An aspartate in a surface loop marked the site on this target, the ribose-phosphate diphosphokinase of a Euryarchaeota archaeon (possibly one domain of it). Nearby lay a hydrophobic strand and a helix rich in leucine and alanine. The starting design was a 69-residue minibinder.

Target: MSARVIAEILGDYCDGIVILDLHEPAVLEGMDVPIRCVSAMPEVAERLAKEVKPDFILSPDKGAIDRATEVANLIGCEFSYLEKTRIDAHTIEHHPKDLDVNGKIVAIVDDMISTGGTICRASDALLRQGATEVHAACTHGLFTGGAISRLANHVDGVHSTDSLPNPRAVISAAPALARGLKELMD

Starting binder: MKKKTRTFIFLVQISEDEFAEAYIIKVDEKGKAKVYPIFGELPVSVVEFNKEKIAVQDSKGTIYTEPLN

Modelled complex:
């Protein structure tokens, strides 16, 4: 059930809505009920700073750069996004925009990870380009279609919040939910 | 004055097509909270929401407390 439909049905019967790391913010425009969108990227950044110490934060594409920017700024490291380059009719390779990853530790950050296929292909390319470690981090660990096994063969670590039950829920989403509820009081 | 359970919704998007999971948070007059999933399992839970604090328990059982003054 879509977030818009849930909000429309339940909005008249609740005092407020908290949304964690909403993928498409425009979906909830025009709602009368108080809504607060909160980010768990501070908690993701804390995990990465303590356990990974990445040199670069990359988003999976240009459209997701804001999350990478937030995380990188909190850690104090560089950020970019991954571009796809067609090598031949059947081969696409991923490259960081304007970054040299040789000898670097890289974390790819997104709001959610589903199949992990793009991350795996990007990790293989980054390692071939000389990255020493590649990690994946997200707020929502959906991990569909064998994603955990696939990621385990391609990245050095997977870091998700516990916003959804999943086997890589190593980051607490509780602080973000508490902040969202507090903001509804404003 | 009417006495009401305060009700909040927590939304988590579960697909790029804007599907979400929703959890109903009911808070009684004393600030005790209970969380009810609409679908799926409940990995985090709000346990207290009164004038002084919000307490949220994560999937490992650790409670994070946000003070409200």
């Amino acid at each position: 059930m879509s977030a818009r439909v849930i909000a429309e049905i339940l909005g008249d019967y609740c005092d407020g809505i908290v949304i964690l790391d909403l993928h498409e913010p425009a979906v909830l425009e025009g709602m009368d009920v108080p809504i607060r969108c909160v980010s768990a990227m501070p908690e993701v950044a804390e995990r990465l700073a303590k356990e990974v110490k990445p040199d670069f934060i990359l988003s999976p594409d240009k459209g997701a750069i804001d999350r990478a920017t937030e995380v990188a700024n909190l850690i104090g490291c560089e950020f970019s996004y991954l571009e796809k380059t067609r090598i031949d009719a059947h081969t696409i390779e991923h490259h960081p925009k304007d970054l040299d990853v040789n000898g670097k530790i890289v974390a790819i950050v997104d709001d959610m990870i589903s199949t992990g296929g793009t991350i795996c292909r990007a990790s293989d390319a980054l390692l071939r380009q000389g990255a020493t470690e590649v990690h994946a981090a997200c707020t929502h660990g959906l991990f569909t279609g064998g994603a955990i096994s696939r990621l385990a063969n391609h990245v050095d670590g997977v870091h998700s919040t516990d916003s959804l039950p999943n086997p890589r829920a190593v980051i607490s989403a509780a602080p973000a939910l508490a902040r969202g509820l507090k903001e509804l009081m404003d | 004055m009417k006495k009401k359970t305060r009700t909040f919704i927590f939304l988590v998007q579960i697909s790029e097509d804007e599907f979400a999971e929703a959890y109903i948070i009911k808070v009684d007059e004393k600030g005790k909270a209970k969380v009810y999933p609409i679908f799926g399992e409940l990995p985090v839970s709000v346990v207290e929401f009164n004038k002084e604090k919000i307490a949220v328990q994560d999937s490992k059982g650790t409670i994070y407390t946000e003070p409200l003054n």

All structures and binding effects here came from computation, not experiment. Each round's mutations were made in the template, the best binder up to that point, and judged against it.

## Round 1

If F10Y and F19Y were made, binding would probably be compromised. On the binder's first strand, F10 had packed against target V18, L20 and L177, whereas tyrosine kept only L177, perhaps because its hydroxyl suited that greasy patch poorly. On the second strand, Y19 traded target M1 for I6 and a backbone hydrogen bond with A3. The template stayed.

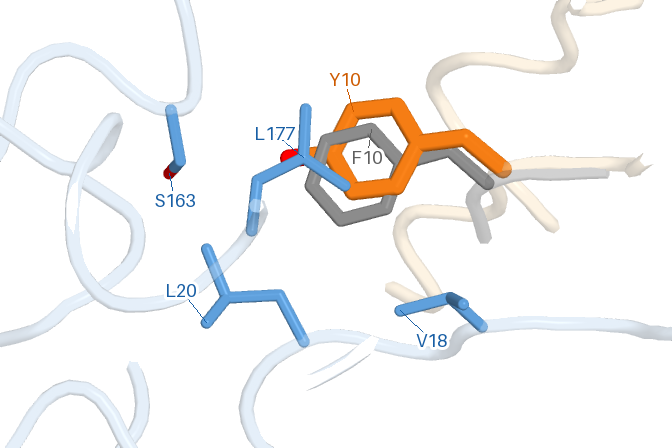
F10Y near target V18, L20 and L177, with the old side chain gray, the new one orange and target residues blue. The close-ups each come from a single predicted structure, whose polar contacts are dashed; the text counts only contacts that most of the models share.

## Round 2

Carrying E16L and F49L, the binder was greatly impaired in predicted binding. Loop residue 16 went from grazing target H23 and M112 to resting against E24. F49 had spanned target L181 and M185, but the smaller leucine reached only M185, plausibly leaving that helix less covered. Neither mutation was kept.

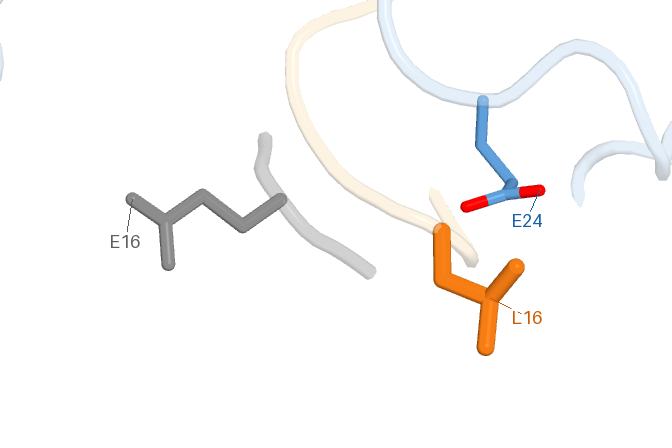
E16L beside target E24, with the old binder overlaid on the new pose.

## Round 3

With F8K and F49V in place, the model appeared to underperform the template. K8 retained the phenylalanine's contacts with target D15, G16, L181 and L184 and added a salt bridge to D15. V49, like leucine before it, lost target L181. The new charge pair did not rescue the combination, which was dropped.

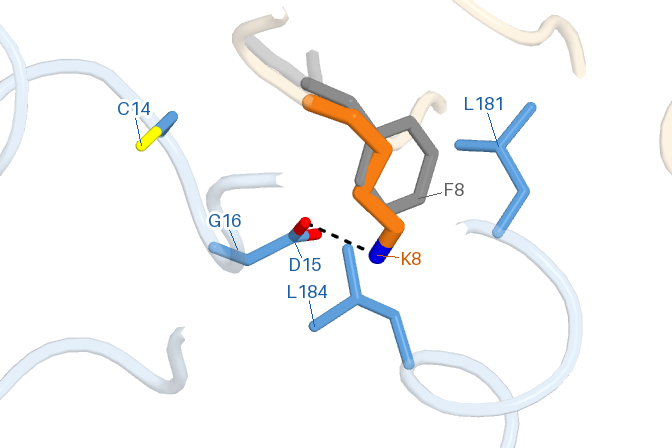
F8K among target D15, G16, L181 and L184.

## Round 4

With A22E, the binder's predicted hold loosened sharply. The second-strand alanine had sat against target I6, which glutamate scarcely reached. A long, charged side chain probably fitted badly against this nonpolar helix residue, and alanine was retained.

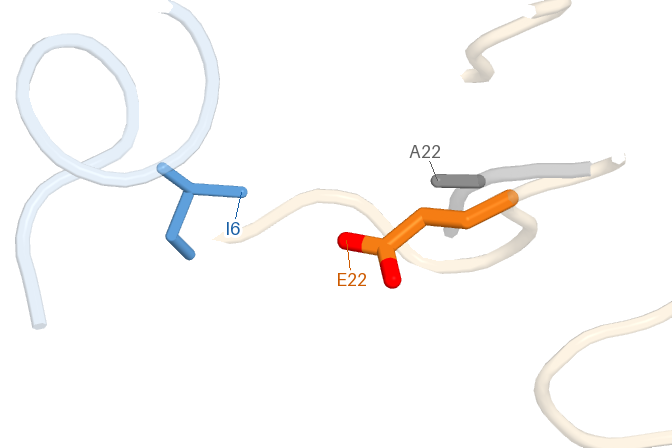
A22E next to target I6.

## Round 5

If F8W and A20E were introduced, binding would probably be severely compromised. W8 kept target G16, L181 and L184 but lost D15. Binder residue 20 gave up its backbone hydrogen bond with target M1 and its contact with A3, and now laid a carboxylate against L142 and L164. Either ring bulk or charge beside leucines could have been costly, and both mutations were discarded.

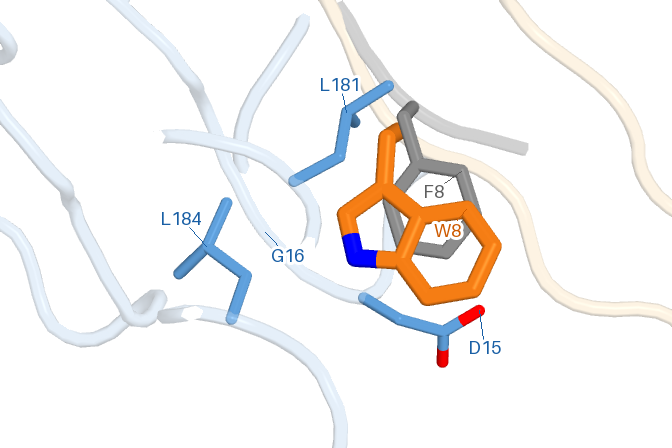
F8W with target D15, G16, L181 and L184.

## Round 6

Carrying F10W and I14M, the binder was predicted to bind less well. Like tyrosine, W10 kept target L177 but lost V18 and L20, suggesting that this spot fitted phenylalanine better than larger rings. Binder I14 had packed against target L142 and L164, while methionine only brushed M112 and L142. The template was unchanged.

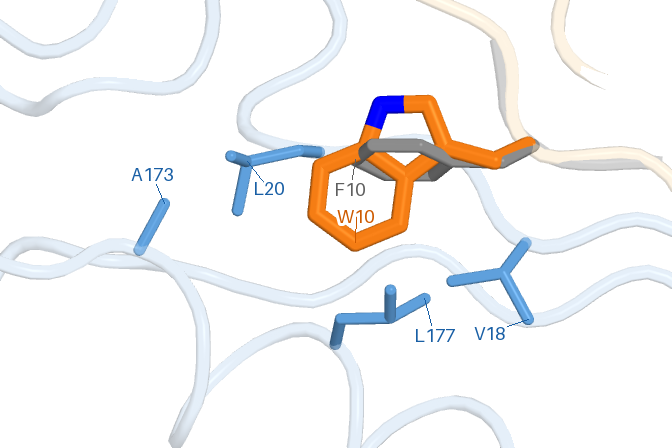
F10W near target V18, L20, A173 and L177.

## Round 7

With E16N and V46M in place, the modelled binder fell short of the template. N16 settled against target E24. On the fourth strand, V46 had contacted target L177 and L181, but methionine made no lasting contact, perhaps lacking the compact, branched shape that sat well there. The pair was set aside.

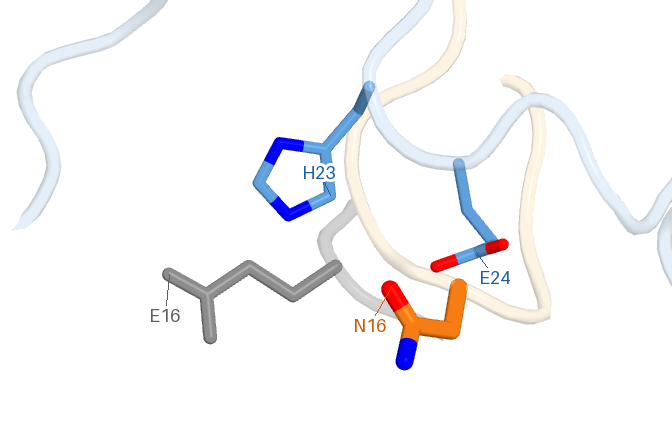
E16N near target H23 and E24, with the old binder overlaid on the new pose.

## Round 8

With V44D and L68E, the computed hold loosened. Binder V44 had lain at the fringe of target D162 and L177, and aspartate remained marginally near D162, a like charge. Binder L68 had covered target K182 and M185, but glutamate held neither. The pose also shifted, which blurred the cause, and neither mutation was adopted.

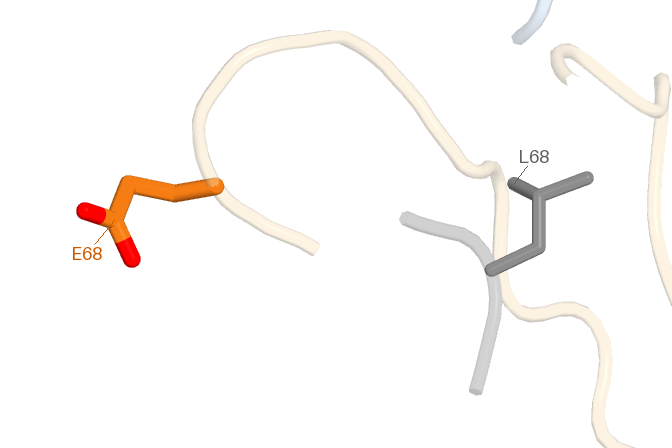
L68E, with the old binder overlaid on the new pose and no target residue near enough to draw.

## Round 9

If F8H and I9M were combined, binding would probably suffer. M9 preserved the isoleucine's packing on target L10, C14 and I17 and its backbone bonds to G16 and V18. The smaller, more polar H8 kept only target L184, losing D15, G16 and L181. That made histidine the likelier culprit, though it was not tested alone. Both were dropped.

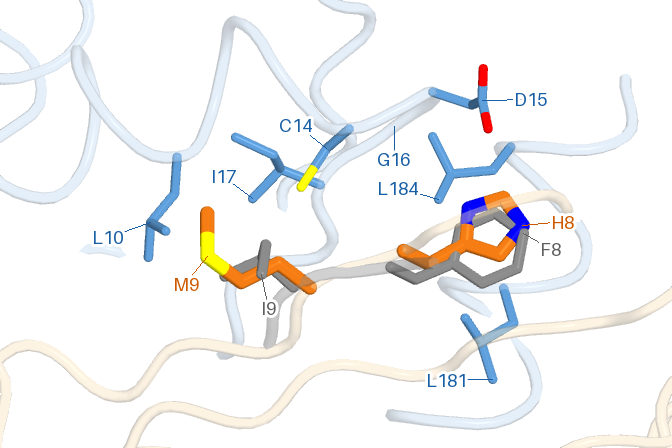
I9M and F8H with target L10, C14, D15, I17, L181 and L184.

## Round 10

Carrying A20V and P43R, the binder was essentially unchanged in predicted binding. V20 left target M1 and A3 for L164, so the M1 backbone bond seemed dispensable. Binder P43 had rested along the target loop from D162 to P165, and arginine touched only P165. A gain and a loss may have cancelled, and the template stayed.

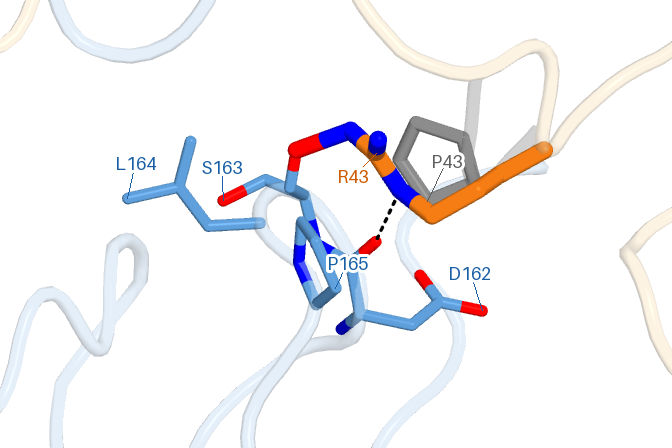
P43R beside target D162, S163, L164 and P165.

## Round 11

With P67Y in place, the binder was computed to underperform the template. Residue 67 kept its backbone hydrogen bond to target K182, and the ring added no contact, while neighbouring binder L68 lost target M185. Proline's rigidity may have helped position the binder's tail, and it was retained.

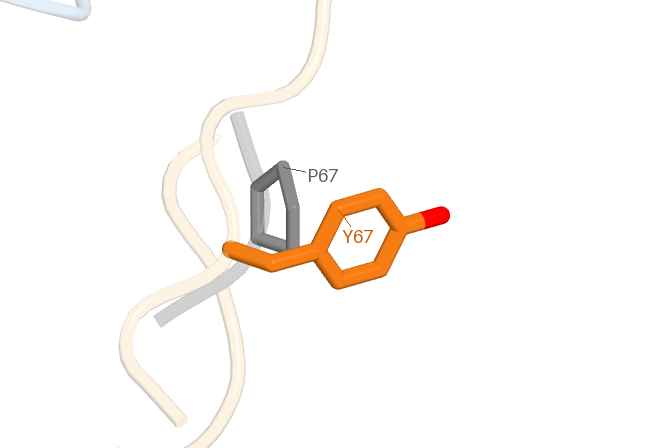
P67Y, with no target residue near enough to draw.

## Round 12

With I9D, the modelled hold loosened drastically. The backbone bonds to target G16 and V18 survived, but the side chain lost L10 and I17 and kept only C14. Strand pairing apparently could not compensate for putting a short, charged residue in a hydrophobic patch. Isoleucine stayed.

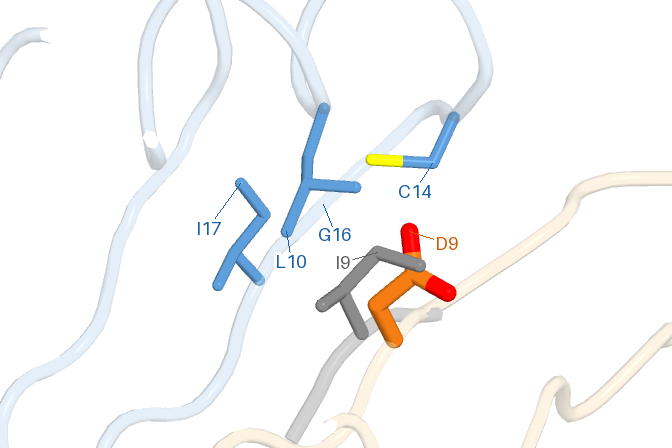
I9D among target L10, C14, G16 and I17.

## Round 13

If P43T were made, binding would probably be improved. Threonine still packed against target P165 and now hydrogen-bonded to the backbone of D162 and S163. Its short hydroxyl-bearing side chain seemed to satisfy loop atoms that neither proline nor arginine had bonded with. Binder L11 lost target I6 and binder Q13 lost M112, as in many earlier rounds, so those losses alone had probably not explained the declines. This became the template.

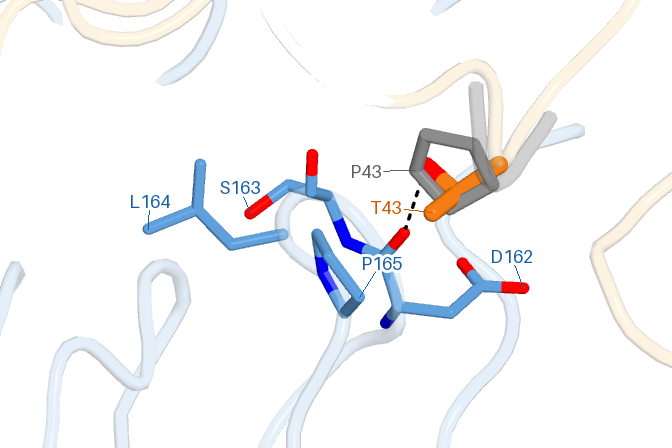
P43T beside target D162, S163, L164 and P165.

## Round 14

Carrying Q13I and V44L, the binder improved on the new template in predicted binding. Binder Q13 had hydrogen-bonded to the backbone of target H23 and E24, whereas isoleucine packed against I19 and L22. L44 extended valine's contact with target A174 to A173 and L177. Added nonpolar packing plausibly outweighed the lost bonds, though neither mutation could be credited alone. Both joined T43 in the template.

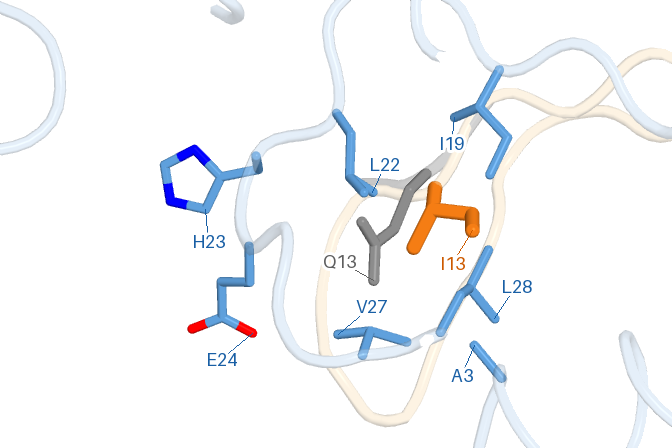
Q13I with target I19, L22, H23 and E24.

## Round 15

With I14T and E16K in place, the model appeared to match the template. T14 kept target M112 but lost L142. Binder E16 had formed a backbone bond with target A3 while lying near the like-charged E24, and lysine made no stable contact. Relief of repulsion may have offset the losses. The pair was not carried forward.

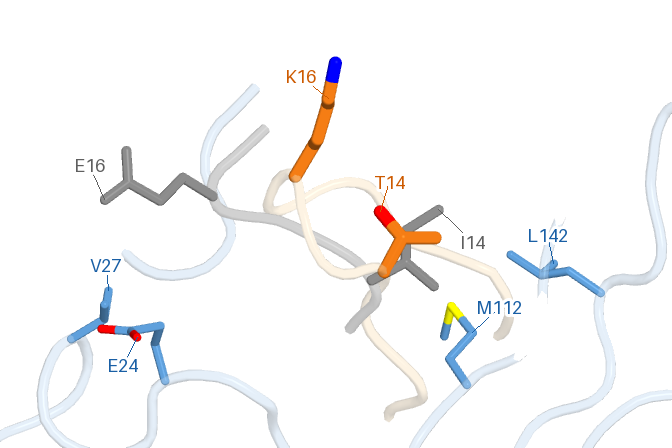
I14T and E16K near target E24, M112 and L142.

## Round 16

With I14T alone, the predicted hold was about the same. Threonine again kept target M112 without L142, and binder E16 lost its bond to target A3. Those contacts seemed to matter little, and by comparison E16K had been roughly neutral too. The template stayed.

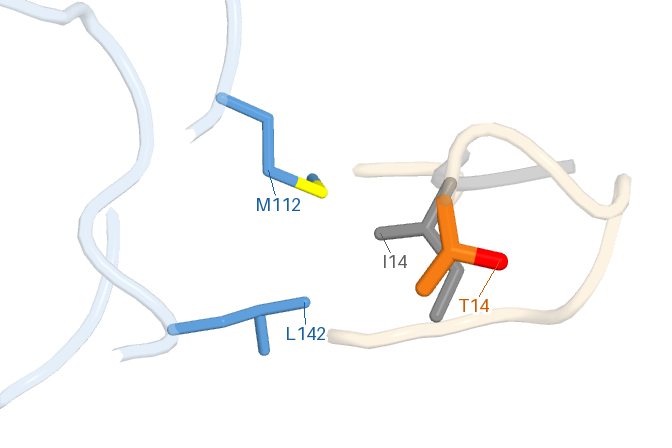
I14T beside target M112 and L142.

## The final design

The best binder came from round 14 and carried Q13I, P43T and V44L. It was predicted to bind far better than the start, with a confidently modelled interface.

Final binder: MKKKTRTFIFLVIISEDEFAEAYIIKVDEKGKAKVYPIFGELTLSVVEFNKEKIAVQDSKGTIYTEPLN

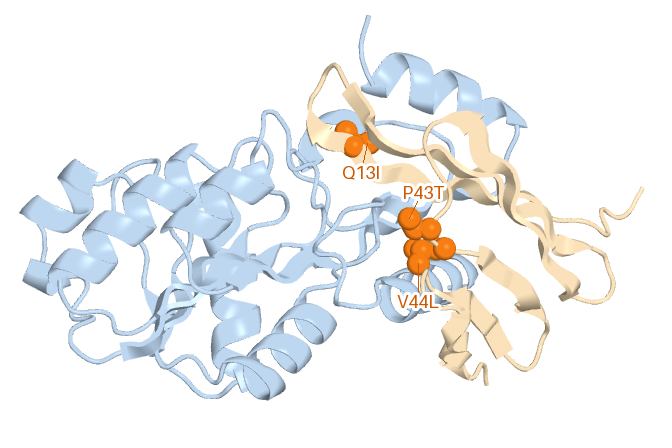
The final complex, with the target pale blue, the binder pale orange and side chains that differ from the start as orange spheres.

## What this target wants

The predictions favored a binder strand paired with the target's backbone from D15 to L20 and lined with hydrophobic side chains: binder F8 against target L181 and L184, I9 against C14 and I17, F10 against V18, L20 and L177, and I13 against I19 and L22. They also favored nonpolar cover from binder L44, V46, F49 and L68 along the target helix from A173 to M185. Apart from position 9, these preferences rested on paired mutations. At the target's D162 loop, the models preferred a small hydrogen-bonding residue, binder T43.

The clearest things to avoid were acidic side chains at binder positions 9 and 22, and replacing P67 with tyrosine. Larger rings at 10 and smaller side chains at 49 appeared only in designs with weaker predicted binding. Positions 14 and 16 were more forgiving, tolerating threonine and lysine respectively.